User: The target is a YlxR domain-containing protein from Corynebacterium: MAAGAGNTQRTAPIRTCIATRETHPDTELLRVVADPDGSGRIIADPTRSLPGRGAWITPTLDALELAEKRKAFGRALRVSTPVDVGHVRTYLANTRERPKDRKTEH
The starting design is an 86-residue minibinder: GDLEIYYQVEDMLNVMYDILFEEVEENDNKKAKEILKQFDIIEKAAYKDPKAFIRRNADVLKEALKKNRPESKAIIRFLEEIAKEA

Folding the sequences together gives this model.
Amino acid sequence: MAAGAGNTQRTAPIRTCIATRETHPDTELLRVVADPDGSGRIIADPTRSLPGRGAWITPTLDALELAEKRKAFGRALRVSTPVDVGHVRTYLANTRERPKDRKTEH
Amino acid sequence: GDLEIYYQVEDMLNVMYDILFEEVEENDNKKAKEILKQFDIIEKAAYKDPKAFIRRNADVLKEALKKNRPESKAIIRFLEEIAKEA
Repeated sequence: MAAGAGNTQRTAPIRTCIATRETHPDTELLRVVADPDGSGRIIADPTRSLPGRGAWITPTLDALELAEKRKAFGRALRVSTPVDVGHVRTYLANTRERPKDRKTEH
Repeated sequence: GDLEIYYQVEDMLNVMYDILFEEVEENDNKKAKEILKQFDIIEKAAYKDPKAFIRRNADVLKEALKKNRPESKAIIRFLEEIAKEA
């Protein structure tokens, strides 16, 4: 029934980072979605709970900058206007790859 | 769970769209262009039976990602089949 509780510890599903086009376990990636209000805002979805078209990106500021340079957000999320990554940038800045306590990721 | 499977389909579709988009821009591939016109239909079919979509295209996606080739006949053929069945 419940098709495999996600986050099984055996193997995480493989996703593709839109910035680097490299594959990673999904536990290493951040899902992002386009704001449905059409503004071009890209919203970080770390809990994977937001509806709509999403994409996956390595959760680093470097990957964010590369994705902006490549216009990867607009292509993957099928947004033809310039995107606003401010929400994702703020999220990444607050949760930068911390080797310790995950409490700050919330 | 079911969300994980939907997200895998989401990832696969994003990669395929990106490859087809580049194929059109770089090589003016007419088959890729036709598939992009039908991409909404392909997406609906994929989400209607996500497990089947994943199963049928796993090798195709793996090859495209590994090589990052501008043109992928296997992706085009696979998506043409999905569009016909929808």
What is the site like?

Expert: It is rich in positive charge, with target arginines R15, R21, R31, R48, R53, R75 and R78 alongside T16, G54 and W56. The binder meets it mainly through helix 1, with help from helix 2. All structures and binding effects here are computed, not measured in a laboratory.

User: What happens with E4V, V15F, D18E and F21D?

Expert: These swaps are predicted to be very damaging. In the starting helix 1, E4 pairs with target R15, V15 rests against target T16, and D18 and F21 both meet target R75. The variant cannot be placed reliably, so lost charge pairing and crowding by phenylalanine are only possible causes.

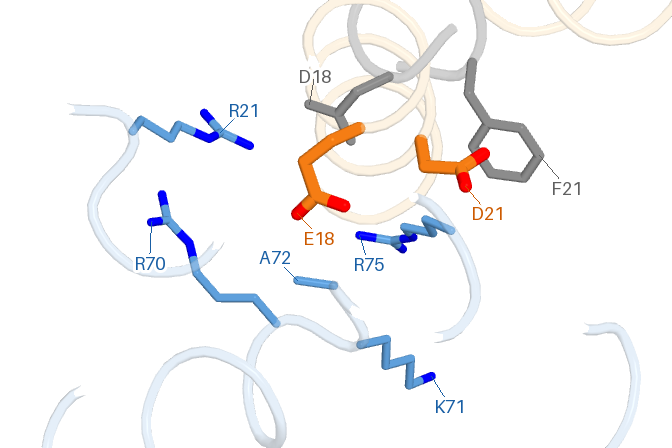
D18E and F21D near target R21 and R75, with old side chains gray, new ones orange and target residues blue. The close-ups each come from a single predicted structure, whose polar contacts are dashed; the text goes by what most predictions agree on, which may be fewer bonds.

User: What about Q8H and E43D?

Expert: Computed binding is about unchanged, so neither is kept. Binder position 8 grazes target R15 either way. On helix 2, the shorter aspartate preserves the salt bridges to target R53 and R78, suggesting that either acid serves.

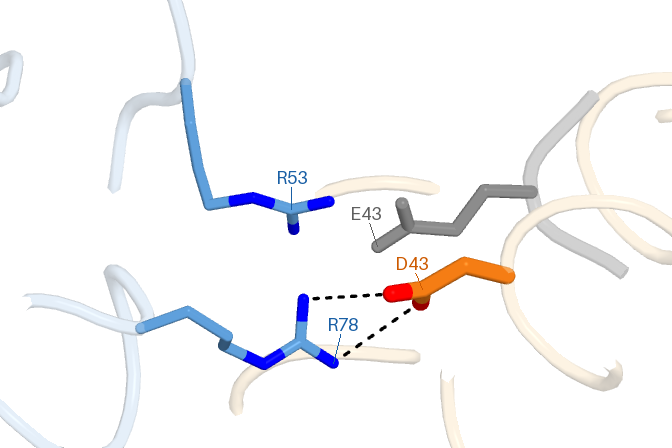
E43D beside target R53 and R78.

User: And D18E with F21Y?

Expert: The pair is predicted to be tolerated, without gain, and is not adopted. Binder E18 bridges to target R75 but loses target R21, while tyrosine lies against target R75 as phenylalanine does.

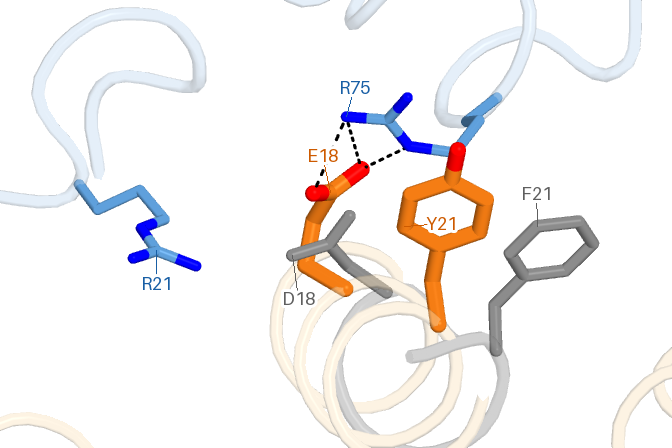
D18E and F21Y with target R21 and R75.

User: How do D11L and K51R fare?

Expert: Computed binding goes down sharply, leaving no dependable placement. Binder D11 nestles against target R15, T16 and W56 and hydrogen-bonds to the T16 backbone, which a leucine side chain cannot do. Binder K51, on helix 3, has no lasting contact, making D11L the likelier cause.

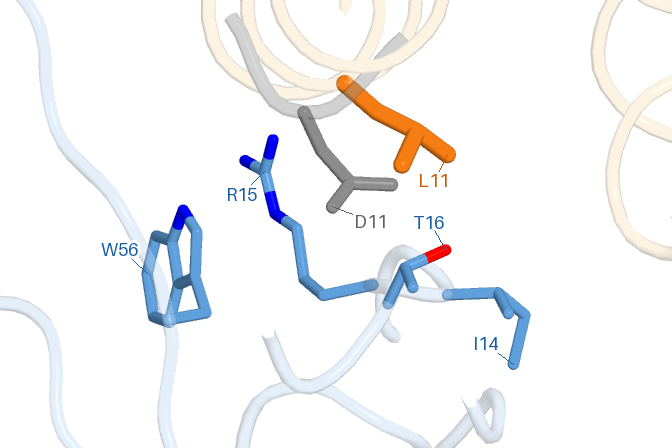
D11L among target I14, R15, T16 and W56.

User: What follows from G1S, Y7E, D11N and D18E?

Expert: This is a much poorer predicted binder, with an uncertain position. Binder Y7 normally lies against target R31, R48 and W56 and hydrogen-bonds to the R48 backbone. Losing that ring and the charge of binder D11 may both matter.

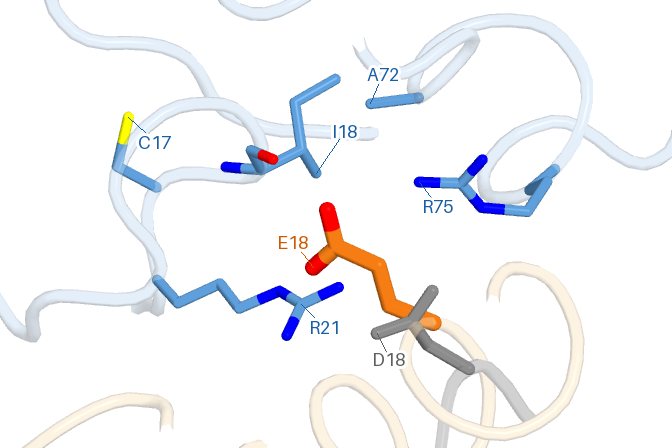
D18E near target I18, R21 and R75.

User: Suppose the swaps are Y7E, Q8R, Y17K and K30E.

Expert: The variant is predicted to bind more weakly. It gives up binder Y7 and also Y17, which leans on target R75 and R78, and it adds positive side chains near target arginines. Either could hurt, but no trustworthy arrangement emerges to tell them apart.

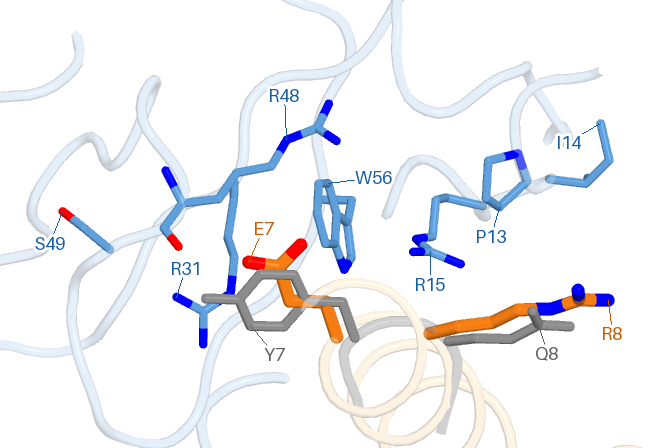
Y7E and Q8R overlaid on the earlier pose, near target R15, R31, R48 and W56.

User: What do L3K, D18E, V24A and L79I do?

Expert: They are predicted to be advantageous, and this becomes the running best. Binder E18 retains the bridges to target R21 and R75, while K3, A24 and I79 make no persistent contact. Elsewhere, binder E4 gains contact with target P13 and binder A74 with target I14, although E4 loses its backbone hydrogen bond to target R15 and D11 leaves target W56. No single swap can be credited.

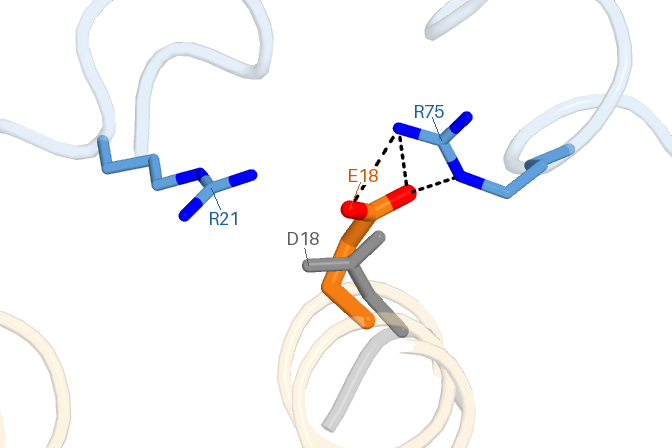
D18E beside target R21 and R75.

User: From there, what about Q38N, K48R and E71D?

Expert: They are computed to be neutral and are left behind. Binder positions 38 and 48, on helix 2, do not engage the target. Loop position 71 trades packing against target T16 for a faint touch on target T23, apparently at little cost.

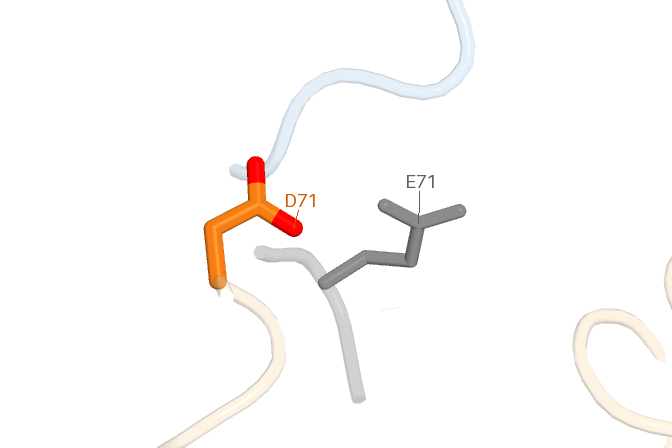
E71D, with the old binder overlaid on the new pose.

User: And E4D, E18A and F21D?

Expert: Computed binding goes down. The shorter binder D4 loses target P13 and R15, and A18 touches target R21 but cannot form salt bridges. Binder D21 gains a bridge to target R75, seemingly too little to compensate.

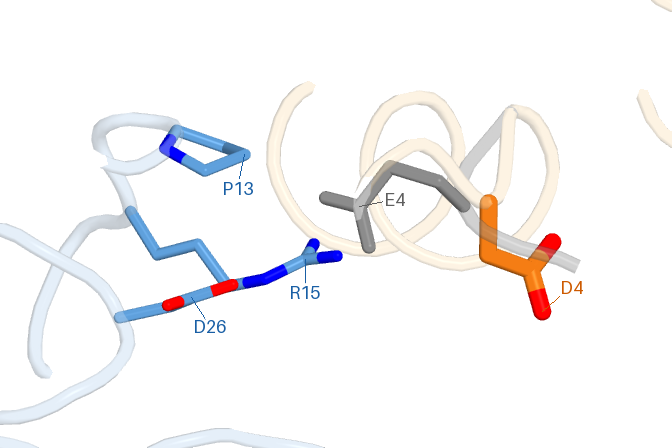
E4D with target P13, R15 and D26.

User: How does a step with E10R and E22F turn out?

Expert: It is computed to be strongly unfavorable, with no clear binding arrangement. Binder E10 pairs with target R31 and hydrogen-bonds to target G54 and W56, while E22 pairs with target R21. Reversing one charge and removing the other plausibly spoils the match to this basic surface.

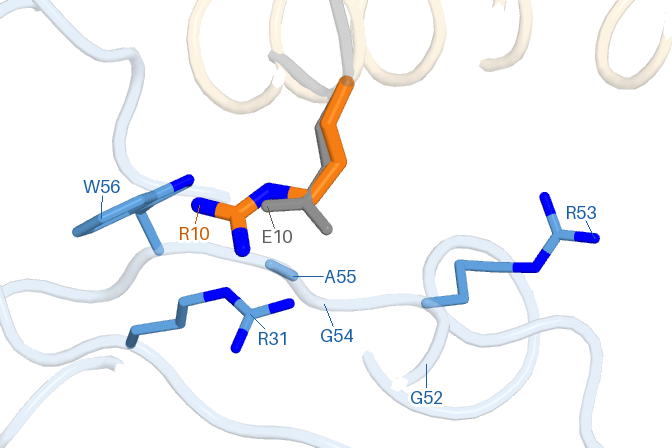
E10R overlaid on the earlier pose, near target R31, G54 and W56.

User: What of Y17R, F21H and F39Y?

Expert: This design is predicted to bind more tightly and becomes the running best. Binder R17 hydrogen-bonds to the backbone of target R75, and H21 also hydrogen-bonds to that arginine, both preserving packing against it. Binder position 39 loses a marginal contact with target R78. The added hydrogen bonds may explain the gain.

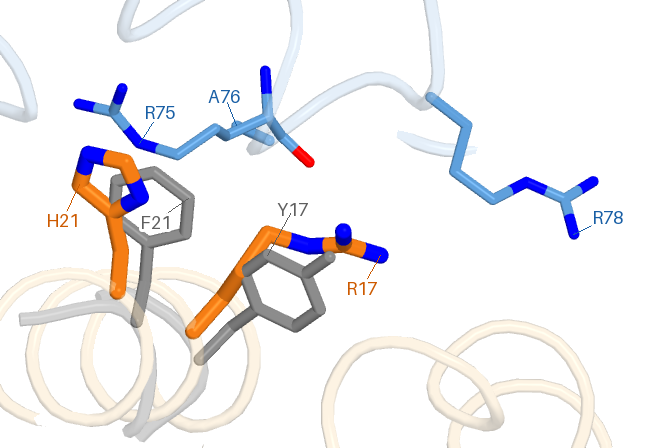
Y17R and F21H beside target R75, A76 and R78.

User: Then R17Q and E18N?

Expert: The result is a poorer predicted binder. Binder Q17 reproduces the arginine's contacts, but neutral N18 loses the bridge to target R75 and only skims target R21. That points to the missing acid, even though binder E25 picks up a bridge to target R75.

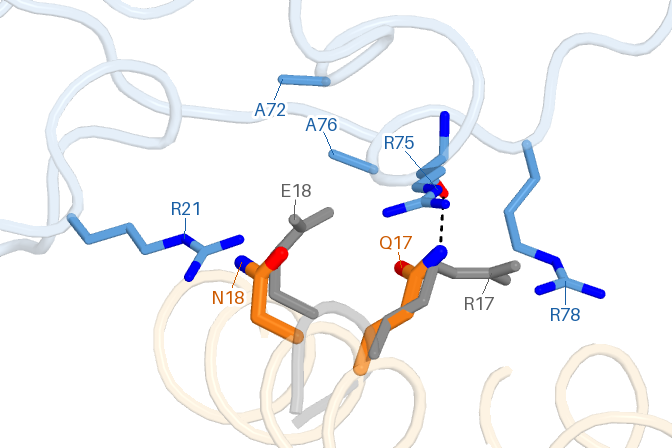
R17Q and E18N near target R21, R75 and R78.

User: What comes of E10D and I82V?

Expert: Computed binding goes up, and both are carried forward. Binder D10 keeps the hydrogen bond to the target G54 backbone and settles against target R53, giving up the bridge to target R31. Binder N14 gains a hydrogen bond to target R53. Since V82 on helix 4 has no regular target contact, a better fit around D10 seems likelier, though unproven.

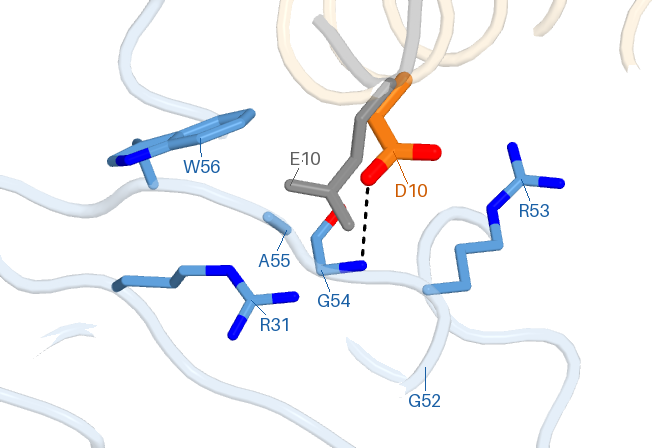
E10D among target R31, R53, G54 and W56.

User: How about K3H, Q8E and E43P?

Expert: They are predicted to be severely damaging, and the binder's placement becomes unreliable. In the running best, K3 hydrogen-bonds to the target R48 backbone and E43 bridges target R53 and R78. Proline removes that charge and may also distort helix 2.

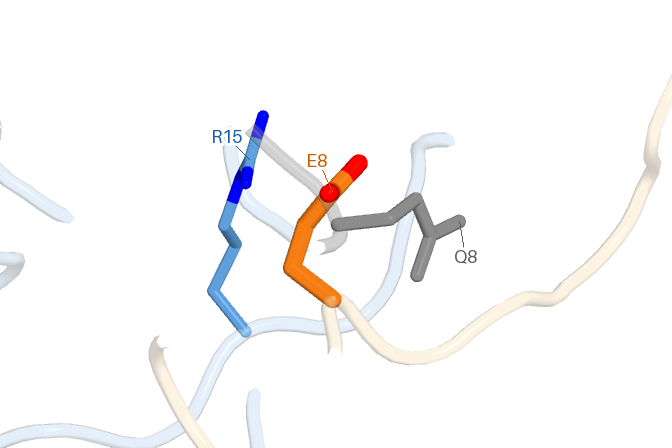
Q8E beside target R15.

User: And L13A, E18F, E22L and I75Y?

Expert: The variant is predicted to bind far more weakly. Hydrophobic side chains replace the binder acids that pair with target R21 and R75, a plausible cause. Binder L13 and I75 hardly reach the target, though changing them could affect the fold. The new contacts cannot be established.

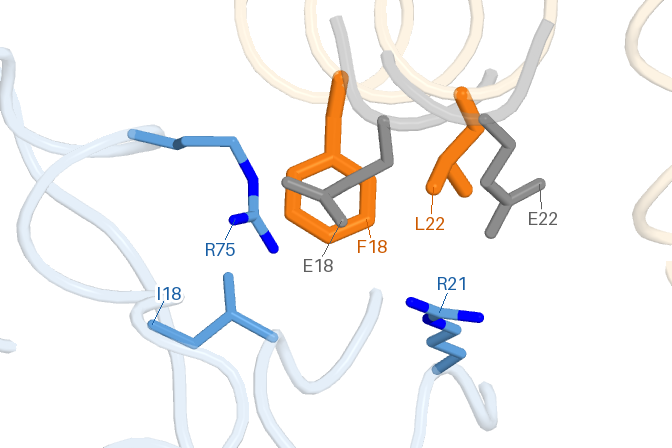
E18F and E22L overlaid on the earlier pose, near target I18, R21 and R75.

User: What happens with Y7E, D11N and R17Y?

Expert: Computed binding falls steeply. Binder N11 keeps the hydrogen bonds to target T16, and Y17 still lies against target R75 and R78. Binder E7, however, loses target R31 and W56 and sits against target R15, near the negative target D26. Lost ring packing and charge repulsion are the likeliest explanation.

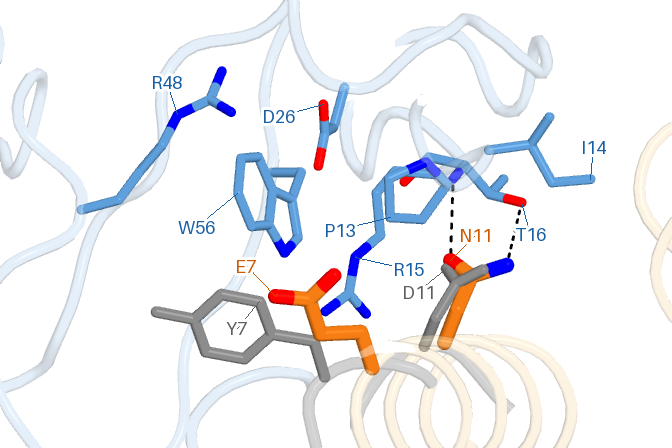
Y7E and D11N near target R15, T16, D26 and W56.

User: What about Y7E, Q8R and H21Y?

Expert: This step is computed to be highly unfavorable, with no credible placement. It removes the binder ring facing target R31 and W56 and puts an arginine near target R15. Tyrosine at binder position 21 is tolerated in an earlier step, so the other two swaps are more suspect.

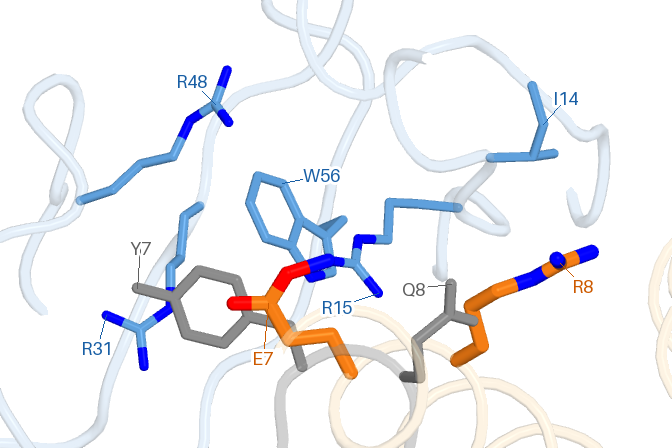
Y7E and Q8R with target R15, R31, R48 and W56.

User: Which design is best overall, and what does this target want?

Expert: The best carries L3K, E10D, Y17R, D18E, F21H, V24A, F39Y, L79I and I82V. It is a far better predicted binder than the start, with a confidently modelled interface: GDKEIYYQVDDMLNVMREILHEEAEENDNKKAKEILKQYDIIEKAAYKDPKAFIRRNADVLKEALKKNRPESKAIIRFIEEVAKEA

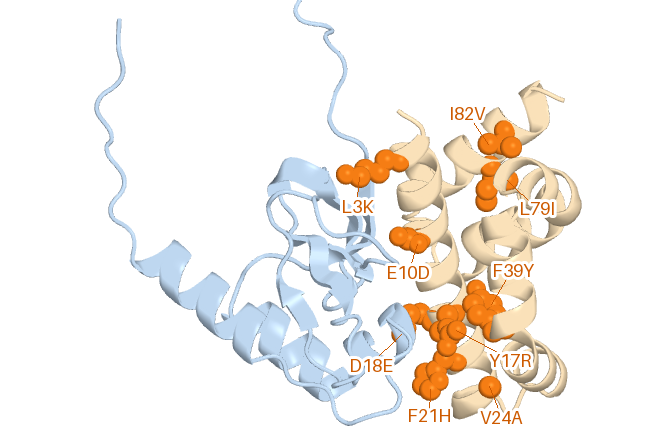
The final complex, target pale blue and binder pale orange, with side chains that differ from the start as orange spheres.

The predictions favor binder acids facing target arginines: E4 toward target R15, an acid at 18 toward target R21 and R75, E22 toward target R21, and D40 and either acid at 43 toward target R78. In the middle of helix 1, they favor short polar side chains that bond to the target backbone, D10 and N14 to G54 and D11 to T16.

They also favor packing, with binder Y7 against target R31 and W56, V15 against target T16, and R17 and H21 against target R75. Binder R17 shows that a positive charge can fit, even near target R53 and R78.

They disfavor glutamate at binder position 7, losing the acids at 10, 11, 18 or 22, and proline at 43. Every step combines swaps, so these individual preferences remain inferences.